# Side-chain recognition between a minibinder and a Brassica protein

The target is a pectinesterase inhibitor domain-containing protein from Brassica.

Target sequence: MCYNSLSSYSSTIKSDPIKLCITSLNINLKSAKKASSVVSSLLKKAKSTSSPEVPILKDCLEEMKDTVDELKQATAEMKNLNGGGISKEEHLRNVKTWVSSALTDESTCTDELEEGEANADTKKKVKKAISELSWTTSNTLALMTNYLGY

Starting binder sequence: NEDEELLKEIKKLLRELGYNPDNNKKLHFKIMAIMFNLPVEDLKKAKKKAKEIVKEVDDDEKVKENIEQIIFIIELMIEDKEEEEQ

Computed backbone of the complex, before any changes:
Amino acid sequence: MCYNSLSSYSSTIKSDPIKLCITSLNINLKSAKKASSVVSSLLKKAKSTSSPEVPILKDCLEEMKDTVDELKQATAEMKNLNGGGISKEEHLRNVKTWVSSALTDESTCTDELEEGEANADTKKKVKKAISELSWTTSNTLALMTNYLGY
Amino acid sequence: NEDEELLKEIKKLLRELGYNPDNNKKLHFKIMAIMFNLPVEDLKKAKKKAKEIVKEVDDDEKVKENIEQIIFIIELMIEDKEEEEQ
């Protein structure tokens, strides 16, 4: 019977930091799509009852759509590091800028929600979805810094 | 058996991250890198261990929230890998 140590397993896996960052971006994007769906579903319900929270949910949905688009662009650029006639380093800086912009848009949604007239249940659901998303966005930035130096 | 020992070590590291998510950033990212490359079956076992931690730390809401964030990431990894198996 053989034991696998985490050190041995980790050494085998860590040989491709670009692949790790792409994986993190895919998870980040999936989380953004889920958060967007949460906000979209709440907006649909708010519209059906003419709720005063409609304007805040519309603004937040726009921020989530921007987040999704920014993460899609980051992912595409990360998969094309040799393209576009610019250096790999410039591509990686662009990816970091896209992901940082996504984090800003996530914060904008939660800030607007906190200041607005959304009911407590809506605030709780959106804050939970955005908190989960922001964790994945921050994890992506940290992986880029830790493994790629950007 | 060897799977149980590996999962026991994973549970210990997940507990440490729950208590101190920012305290050892190198260890945190090493664990996430390992998890990103685990097969679905091992991710499901890691999720179960993380849920055990949530029950064990009932009196510390911040640690619970940290572990629940880790569970969320594991769930997304499972979904992503199951889609790739299609």

All structures and effects on binding described here are a model's predictions, not measurements.

## 1. L6D and L76F

Binder Leu6 rests against the target's own Leu6, while binder Leu76, in helix 4, lies among target Ile27, Lys30, Ser31 and Lys34. The candidate ranks lower than the starting design, which remains the reference. It has no reliable docked position. A charge at a hydrophobic contact or a rigid ring in place of leucine could each be responsible.

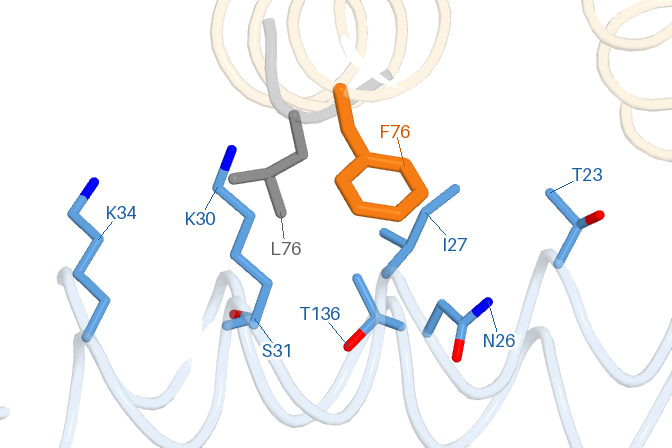
L76F near target Ile27, Lys30, Ser31 and Lys34, with the old side chain gray, the new one orange and target residues blue. Only one of the repeated predictions is pictured each time, with dashes for its possible hydrogen bonds; the text goes by what most predictions agree on, which may be fewer bonds.

## 2. L38F and L76A

The binder's loop residue Leu38 touches target Tyr9, and its Leu76 touches the patch around target Ile27. This pair also ranks worse, and its placement is uncertain. Alanine probably leaves that patch uncovered, though the larger Phe38 may contribute.

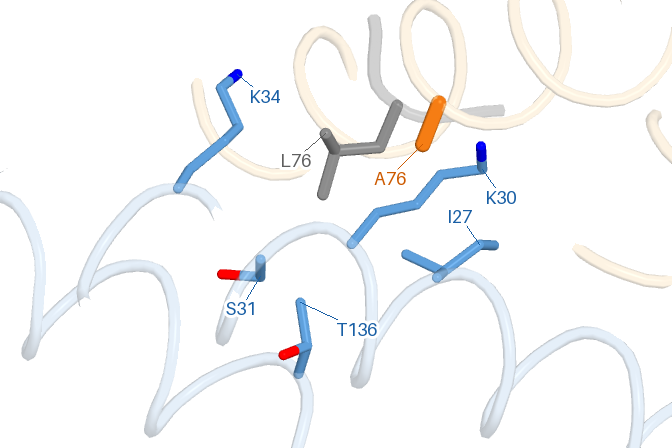
L76A with target Ile27, Lys30, Ser31 and Lys34.

## 3. E2L and F29W

Binder Glu2 contacts target Tyr3, and binder Phe29, in helix 2, contacts target Ala142 and Asn146. The ranking is essentially unchanged, so the reference stays. Leu2 finds no lasting partner, while Trp29 reaches target Asn146 and Tyr147. Position 29 seems to have room for a larger ring, and the Tyr3 contact appears dispensable.

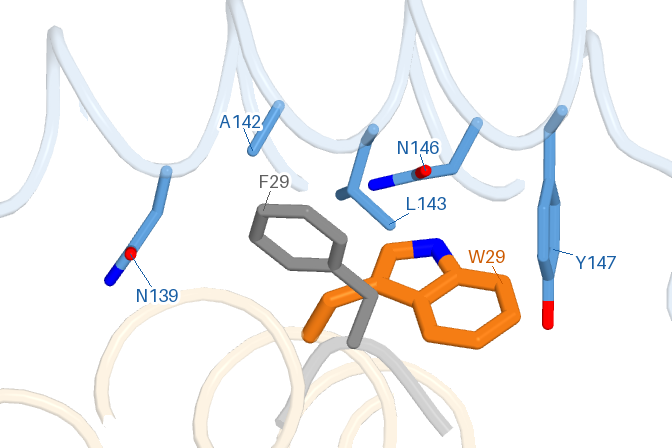
F29W with target Ala142, Asn146 and Tyr147.

## 4. I70Y and L76W

In binder helix 4, Ile70 leans on target Trp135 and Leu76 on the Ile27 patch. The result is a poorer predicted binder, which the model cannot place with confidence. Two large rings may crowd this helix against the target, but their effects cannot be separated.

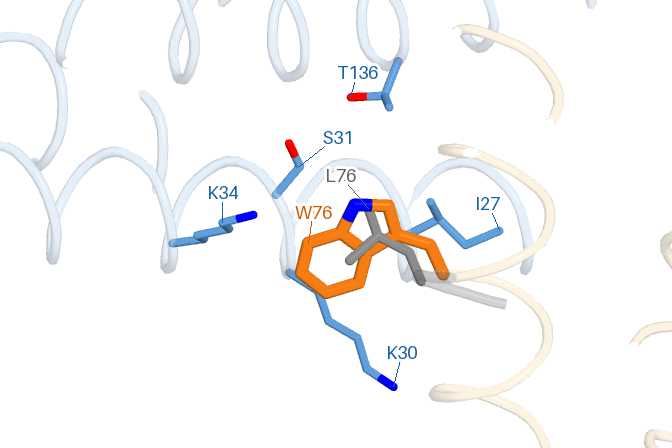
L76W with target Ile27, Lys30, Ser31 and Lys34.

## 5. E2R and F36T

Binder Glu2 lies against target Tyr3, and binder Phe36 covers target Leu20, Thr23, Ser24 and Leu143. The candidate ranks level with the reference and is not kept. Arg2 only grazes Tyr3, and Thr36 retains just Leu20. The binder settles differently, bringing its Phe29 onto Leu20, which may offset the missing ring.

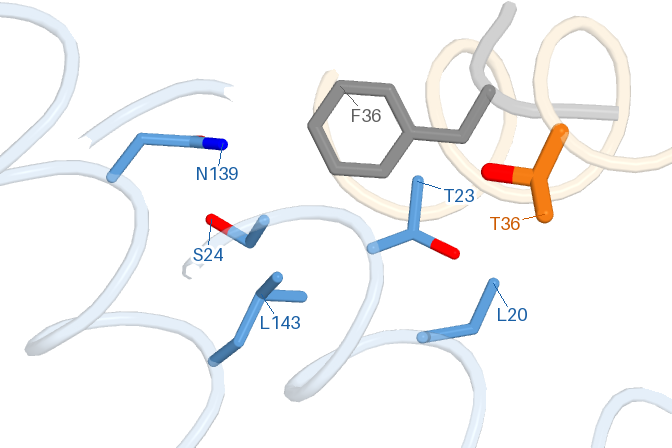
F36T with target Leu20, Thr23, Ser24 and Leu143.

## 6. I34T and E79F

Binder Ile34 touches target Leu6, Tyr9 and Ser10. Binder Glu79 lies along target Lys30 and forms a salt bridge with target Lys34. Together the mutations rank lower, and no dependable arrangement emerges. Phenylalanine cannot pair with lysine's charge as glutamate does, and threonine offers less hydrophobic surface than isoleucine; either loss might matter.

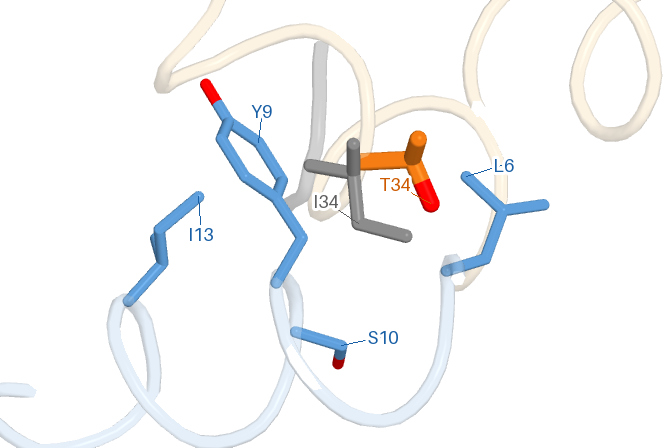
I34T, laid onto the reference pose, with target Leu6, Tyr9 and Ser10.

## 7. F29M and Q69Y

Binder Phe29 meets target Ala142 and Asn146. Binder Gln69 hydrogen-bonds to target Ser131 and lies against target Glu132 and Trp135. The candidate ranks higher and becomes the reference.

Met29 now reaches target Leu143. Tyr69 gives up the Ser131 bond but keeps Glu132 and Trp135, and binder His28 gains a hydrogen bond to target Asn139. A flexible hydrophobic chain beside leucine and a ring beside tryptophan are both plausible gains.

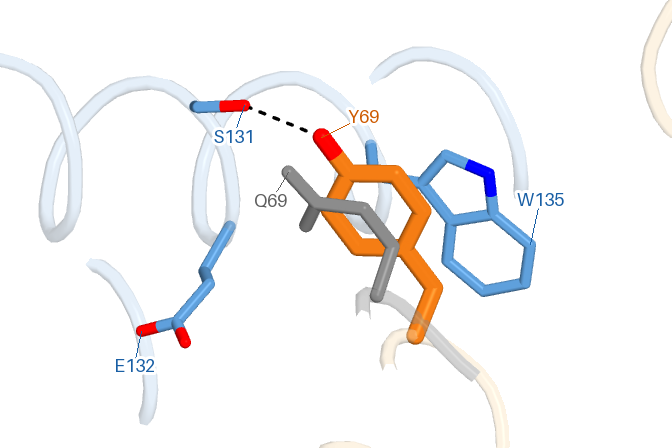
Q69Y with target Ser131, Glu132 and Trp135.

## 8. E79Q and D80Y

Binder Glu79 pairs with target Lys34, and both it and binder Asp80 touch target Lys30. Replacing them gives a much poorer predicted binder with no trustworthy pose. Both mutations remove negative charge facing the lysines, so lost electrostatic attraction is a likely cause, perhaps compounded by tyrosine's bulk.

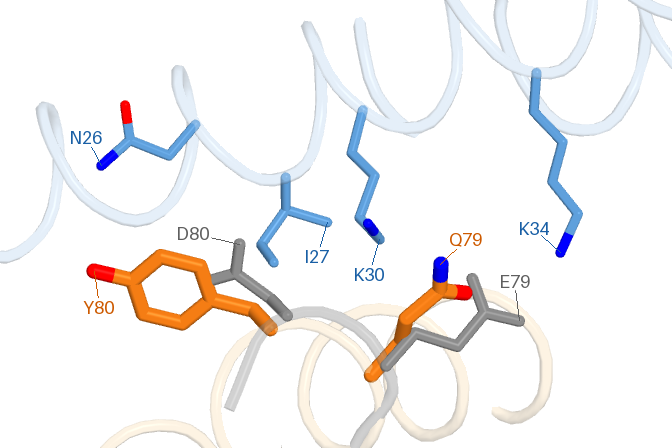
D80Y and E79Q, laid onto the reference pose, with target Ile27, Lys30 and Lys34.

## 9. M29K and F36V

Binder Met29 contacts target Leu143, and binder Phe36 spans target Leu20, Thr23 and Ser24. This candidate ranks worse. Lys29 still touches Leu143 and Val36 keeps Leu20 and Thr23, but the binder moves, losing the bond from its His28 to target Asn139. Since a small residue at 36 was tolerated in candidate 5, the charge beside Leu143 is the more suspect change, though this is unproven.

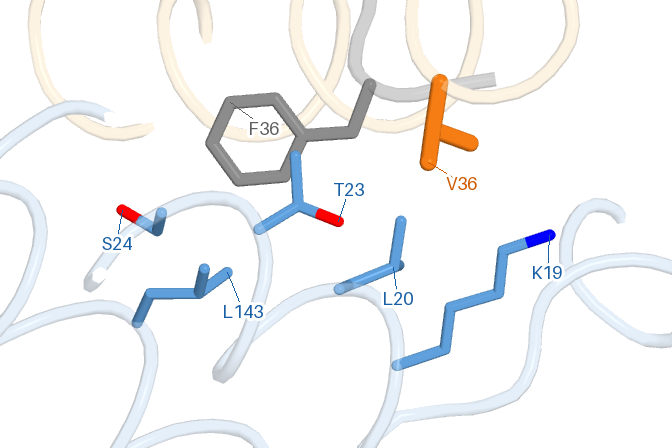
F36V with target Leu20, Thr23 and Ser24.

## 10. F72S and M77W

Binder Phe72 bridges target Ser31, Glu132 and Thr136, while binder Met77 touches target Ile27. The pair ranks far lower, and the docking becomes uncertain. Serine probably leaves a gap where the ring joined two target helices, and tryptophan may be too large beside Ile27.

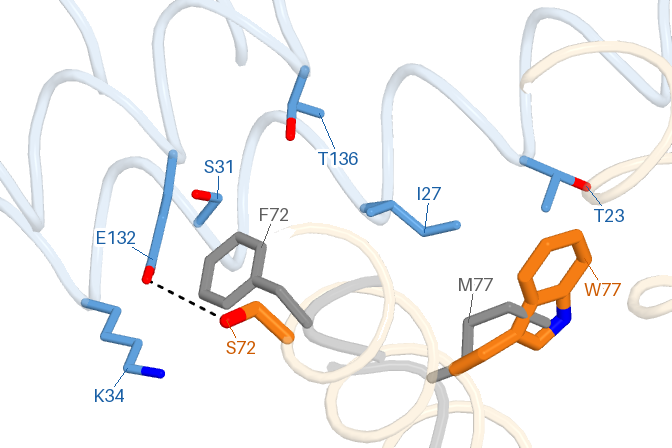
F72S and M77W with target Ile27, Ser31, Glu132 and Thr136.

## 11. M29Y and A33T

Binder Met29 sits against target Leu143, and binder Ala33 against target Leu20. The candidate ranks about the same and is set aside. Tyr29 keeps Leu143 and adds target Tyr147, whereas Thr33 hardly reaches Leu20. A small gain and loss may cancel, or neither may matter.

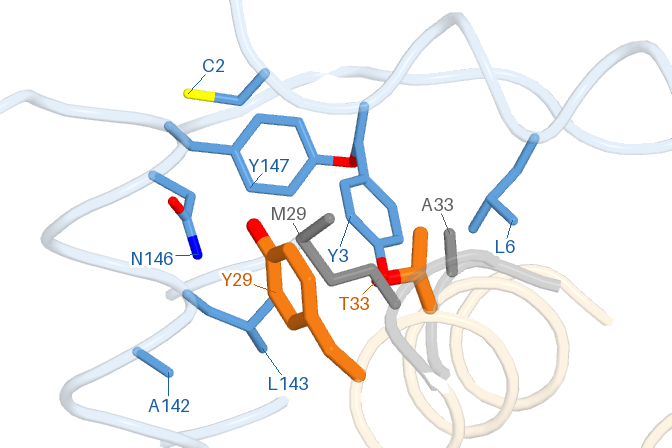
M29Y and A33T with target Leu143 and Tyr147, the reference binder laid onto the new pose.

## 12. L27F and L76A

Binder Leu27 has no consistent contact with the target, while binder Leu76 touches target Ile27, Lys30, Ser31 and Lys34. The outcome is a poorer predicted binder. Phe27 remains uninvolved, Ala76 keeps only Ile27, and the binder repositions. Every candidate replacing Leu76, with something larger or smaller, has ranked lower, which suggests that leucine's size suits this patch, although it was never changed alone.

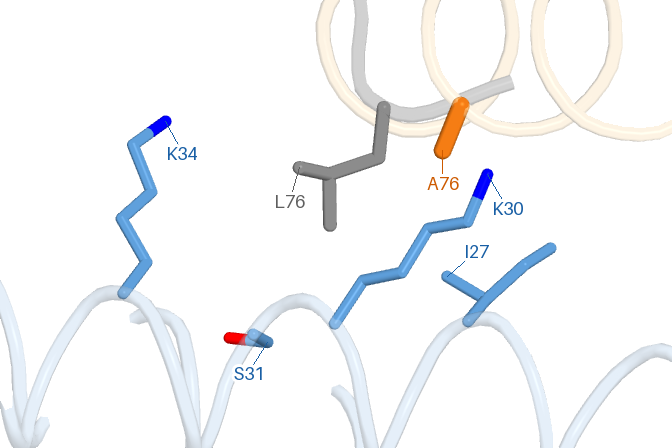
L76A with target Ile27, Lys30, Ser31 and Lys34.

## 13. M32F and I34Q

Binder Met32 only brushes target Asn139, and binder Ile34 contacts target Leu6, Tyr9 and Ser10. The candidate ranks far higher and takes over as the reference.

The binder adopts a new position in which Phe32 nestles among target Leu20, Thr23, Ser24, Ile27 and Leu143, while Gln34 leaves the interface. The backbone of binder Met29 now hydrogen-bonds to target Asn139, a role His28 gives up, and binder Asn37 bonds to target Lys19. Filling a largely hydrophobic site between target helices is the likeliest benefit, but releasing the contacts at 34 may also permit the move.

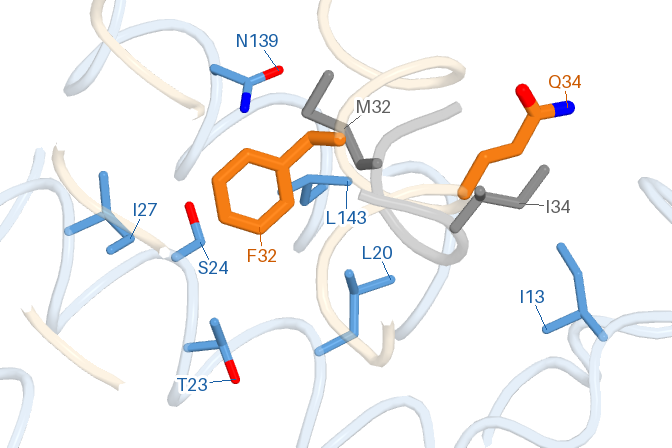
M32F and I34Q with target Leu20, Thr23, Ser24, Ile27 and Leu143.

## 14. M29Q and Y69L

Binder Met29 now lies against target Ala142, Leu143, Asn146 and Tyr147. Binder Tyr69 touches target Glu132 and Trp135 and hydrogen-bonds to both the side chain and backbone of target Thr136. With both mutated, the design ranks much worse.

Gln29 bonds to Asn146 but loses Leu143 and Tyr147, and Leu69 cannot bond to Thr136. As the binder slides, its Phe32 loses target Leu20, Thr23 and Ser24. The original pair probably helps hold that ring in place.

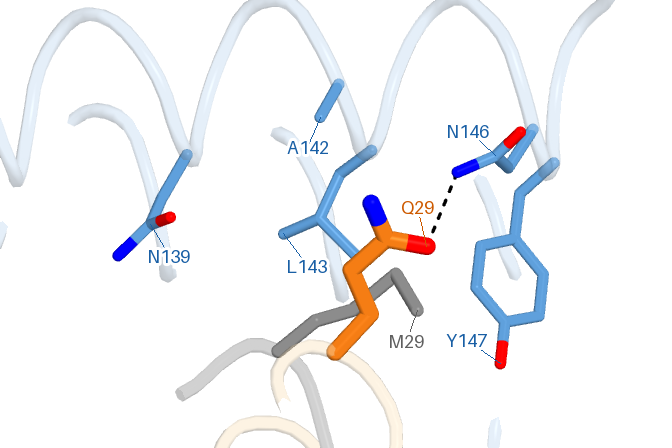
M29Q with target Ala142, Leu143, Asn146 and Tyr147.

## 15. E41P and Y69K

Binder Glu41, in helix 3, has no regular target partner, whereas binder Tyr69 engages target Glu132, Trp135 and Thr136. The candidate ranks lower. Pro41 stays off the interface, and Lys69 keeps Trp135 but bonds to target Ser131 instead of Thr136. Again the binder moves, and its Phe32 loses target Leu20 and Thr23. This supports an anchoring role for tyrosine, although proline could also disturb its helix.

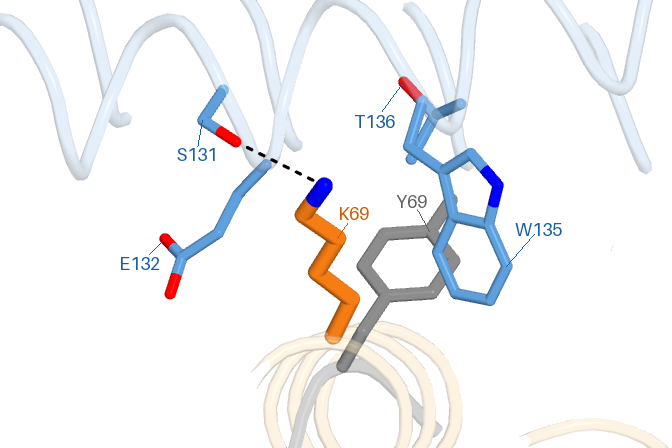
Y69K with target Ser131, Glu132, Trp135 and Thr136.

## 16. M35L and F36Y

Binder Met35 makes no persistent target contact, and binder Phe36 touches target Lys19, Leu20 and Thr23. This candidate is a better predicted binder and becomes the reference.

Tyr36 preserves those contacts, adds target Ser15 and hydrogen-bonds to the backbone of target Asp16. Its hydroxyl likely helps by pairing with this loop while the ring stays in place. Leu35 does not engage the target, but an indirect effect remains possible.

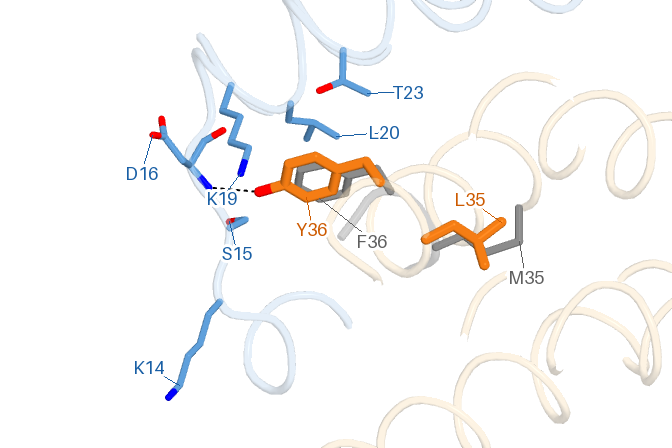
F36Y and M35L with target Ser15, Asp16, Lys19, Leu20 and Thr23.

## 17. A33V and N37M

Binder Ala33 touches target Leu20, and binder Asn37 hydrogen-bonds to target Lys19. The ranking holds roughly steady, and the reference is retained. Val33 adds target Tyr147, but Met37 loses Lys19, and the hydrogen bonds from binder Met29 and Tyr36 disappear. New contacts, including a bond from binder Asp80 to target Asn26, may balance those losses.

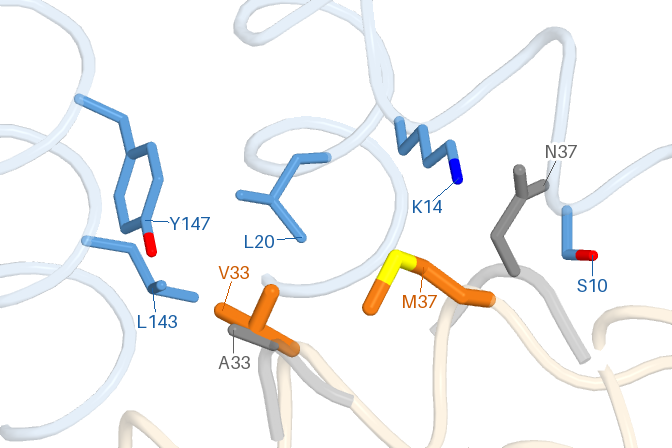
A33V and N37M with target Leu20 and Tyr147, the reference binder laid onto the new pose.

## The resulting design and the target's preferences

Candidate 16 is the best overall, carrying F29M, M32F, I34Q, M35L, F36Y and Q69Y. It ranks far higher than the starting design, and its interface is predicted with confidence.

Final binder sequence: NEDEELLKEIKKLLRELGYNPDNNKKLHMKIFAQLYNLPVEDLKKAKKKAKEIVKEVDDDEKVKENIEYIIFIIELMIEDKEEEEQ

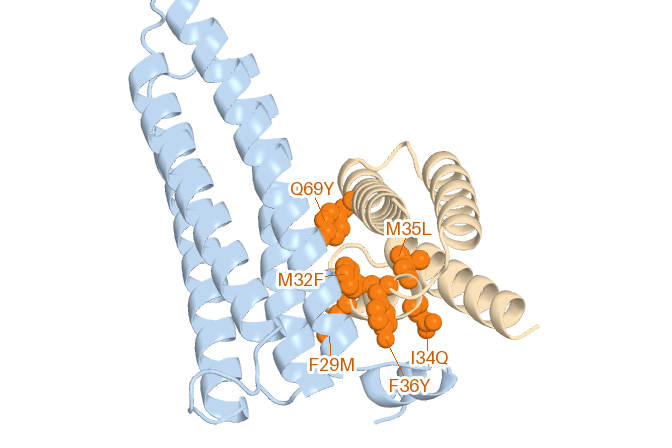
The final complex, with the target pale blue, the binder pale orange and side chains that differ from the start as orange spheres.

The predictions favor an interface carried by binder helices 2 and 4, with the caution that mutations were only tested in pairs. On helix 2, they favor phenylalanine at 32 between target Leu20, Ile27 and Leu143, and tyrosine at 36 reaching the target's Asp16 backbone. Position 29 suits methionine or an aromatic residue near target Leu143 and Tyr147, and small residues serve at 33.

On helix 4, they favor tyrosine at 69 beside target Trp135 and Thr136, retention of Phe72 and Met77, and leucine at 76 against target Ile27. The binder's acidic Glu79, Asp80 and Glu83 complement target Lys30 and Lys34. Contacts with target Tyr3, Leu6 and Tyr9 appear unnecessary in the final arrangement.

The changes to avoid, on these predictions, are lysine or glutamine at binder position 29, replacing Tyr69, resizing Leu76, shrinking Phe72 while enlarging Met77, and removing the negative charges that face the target's lysines.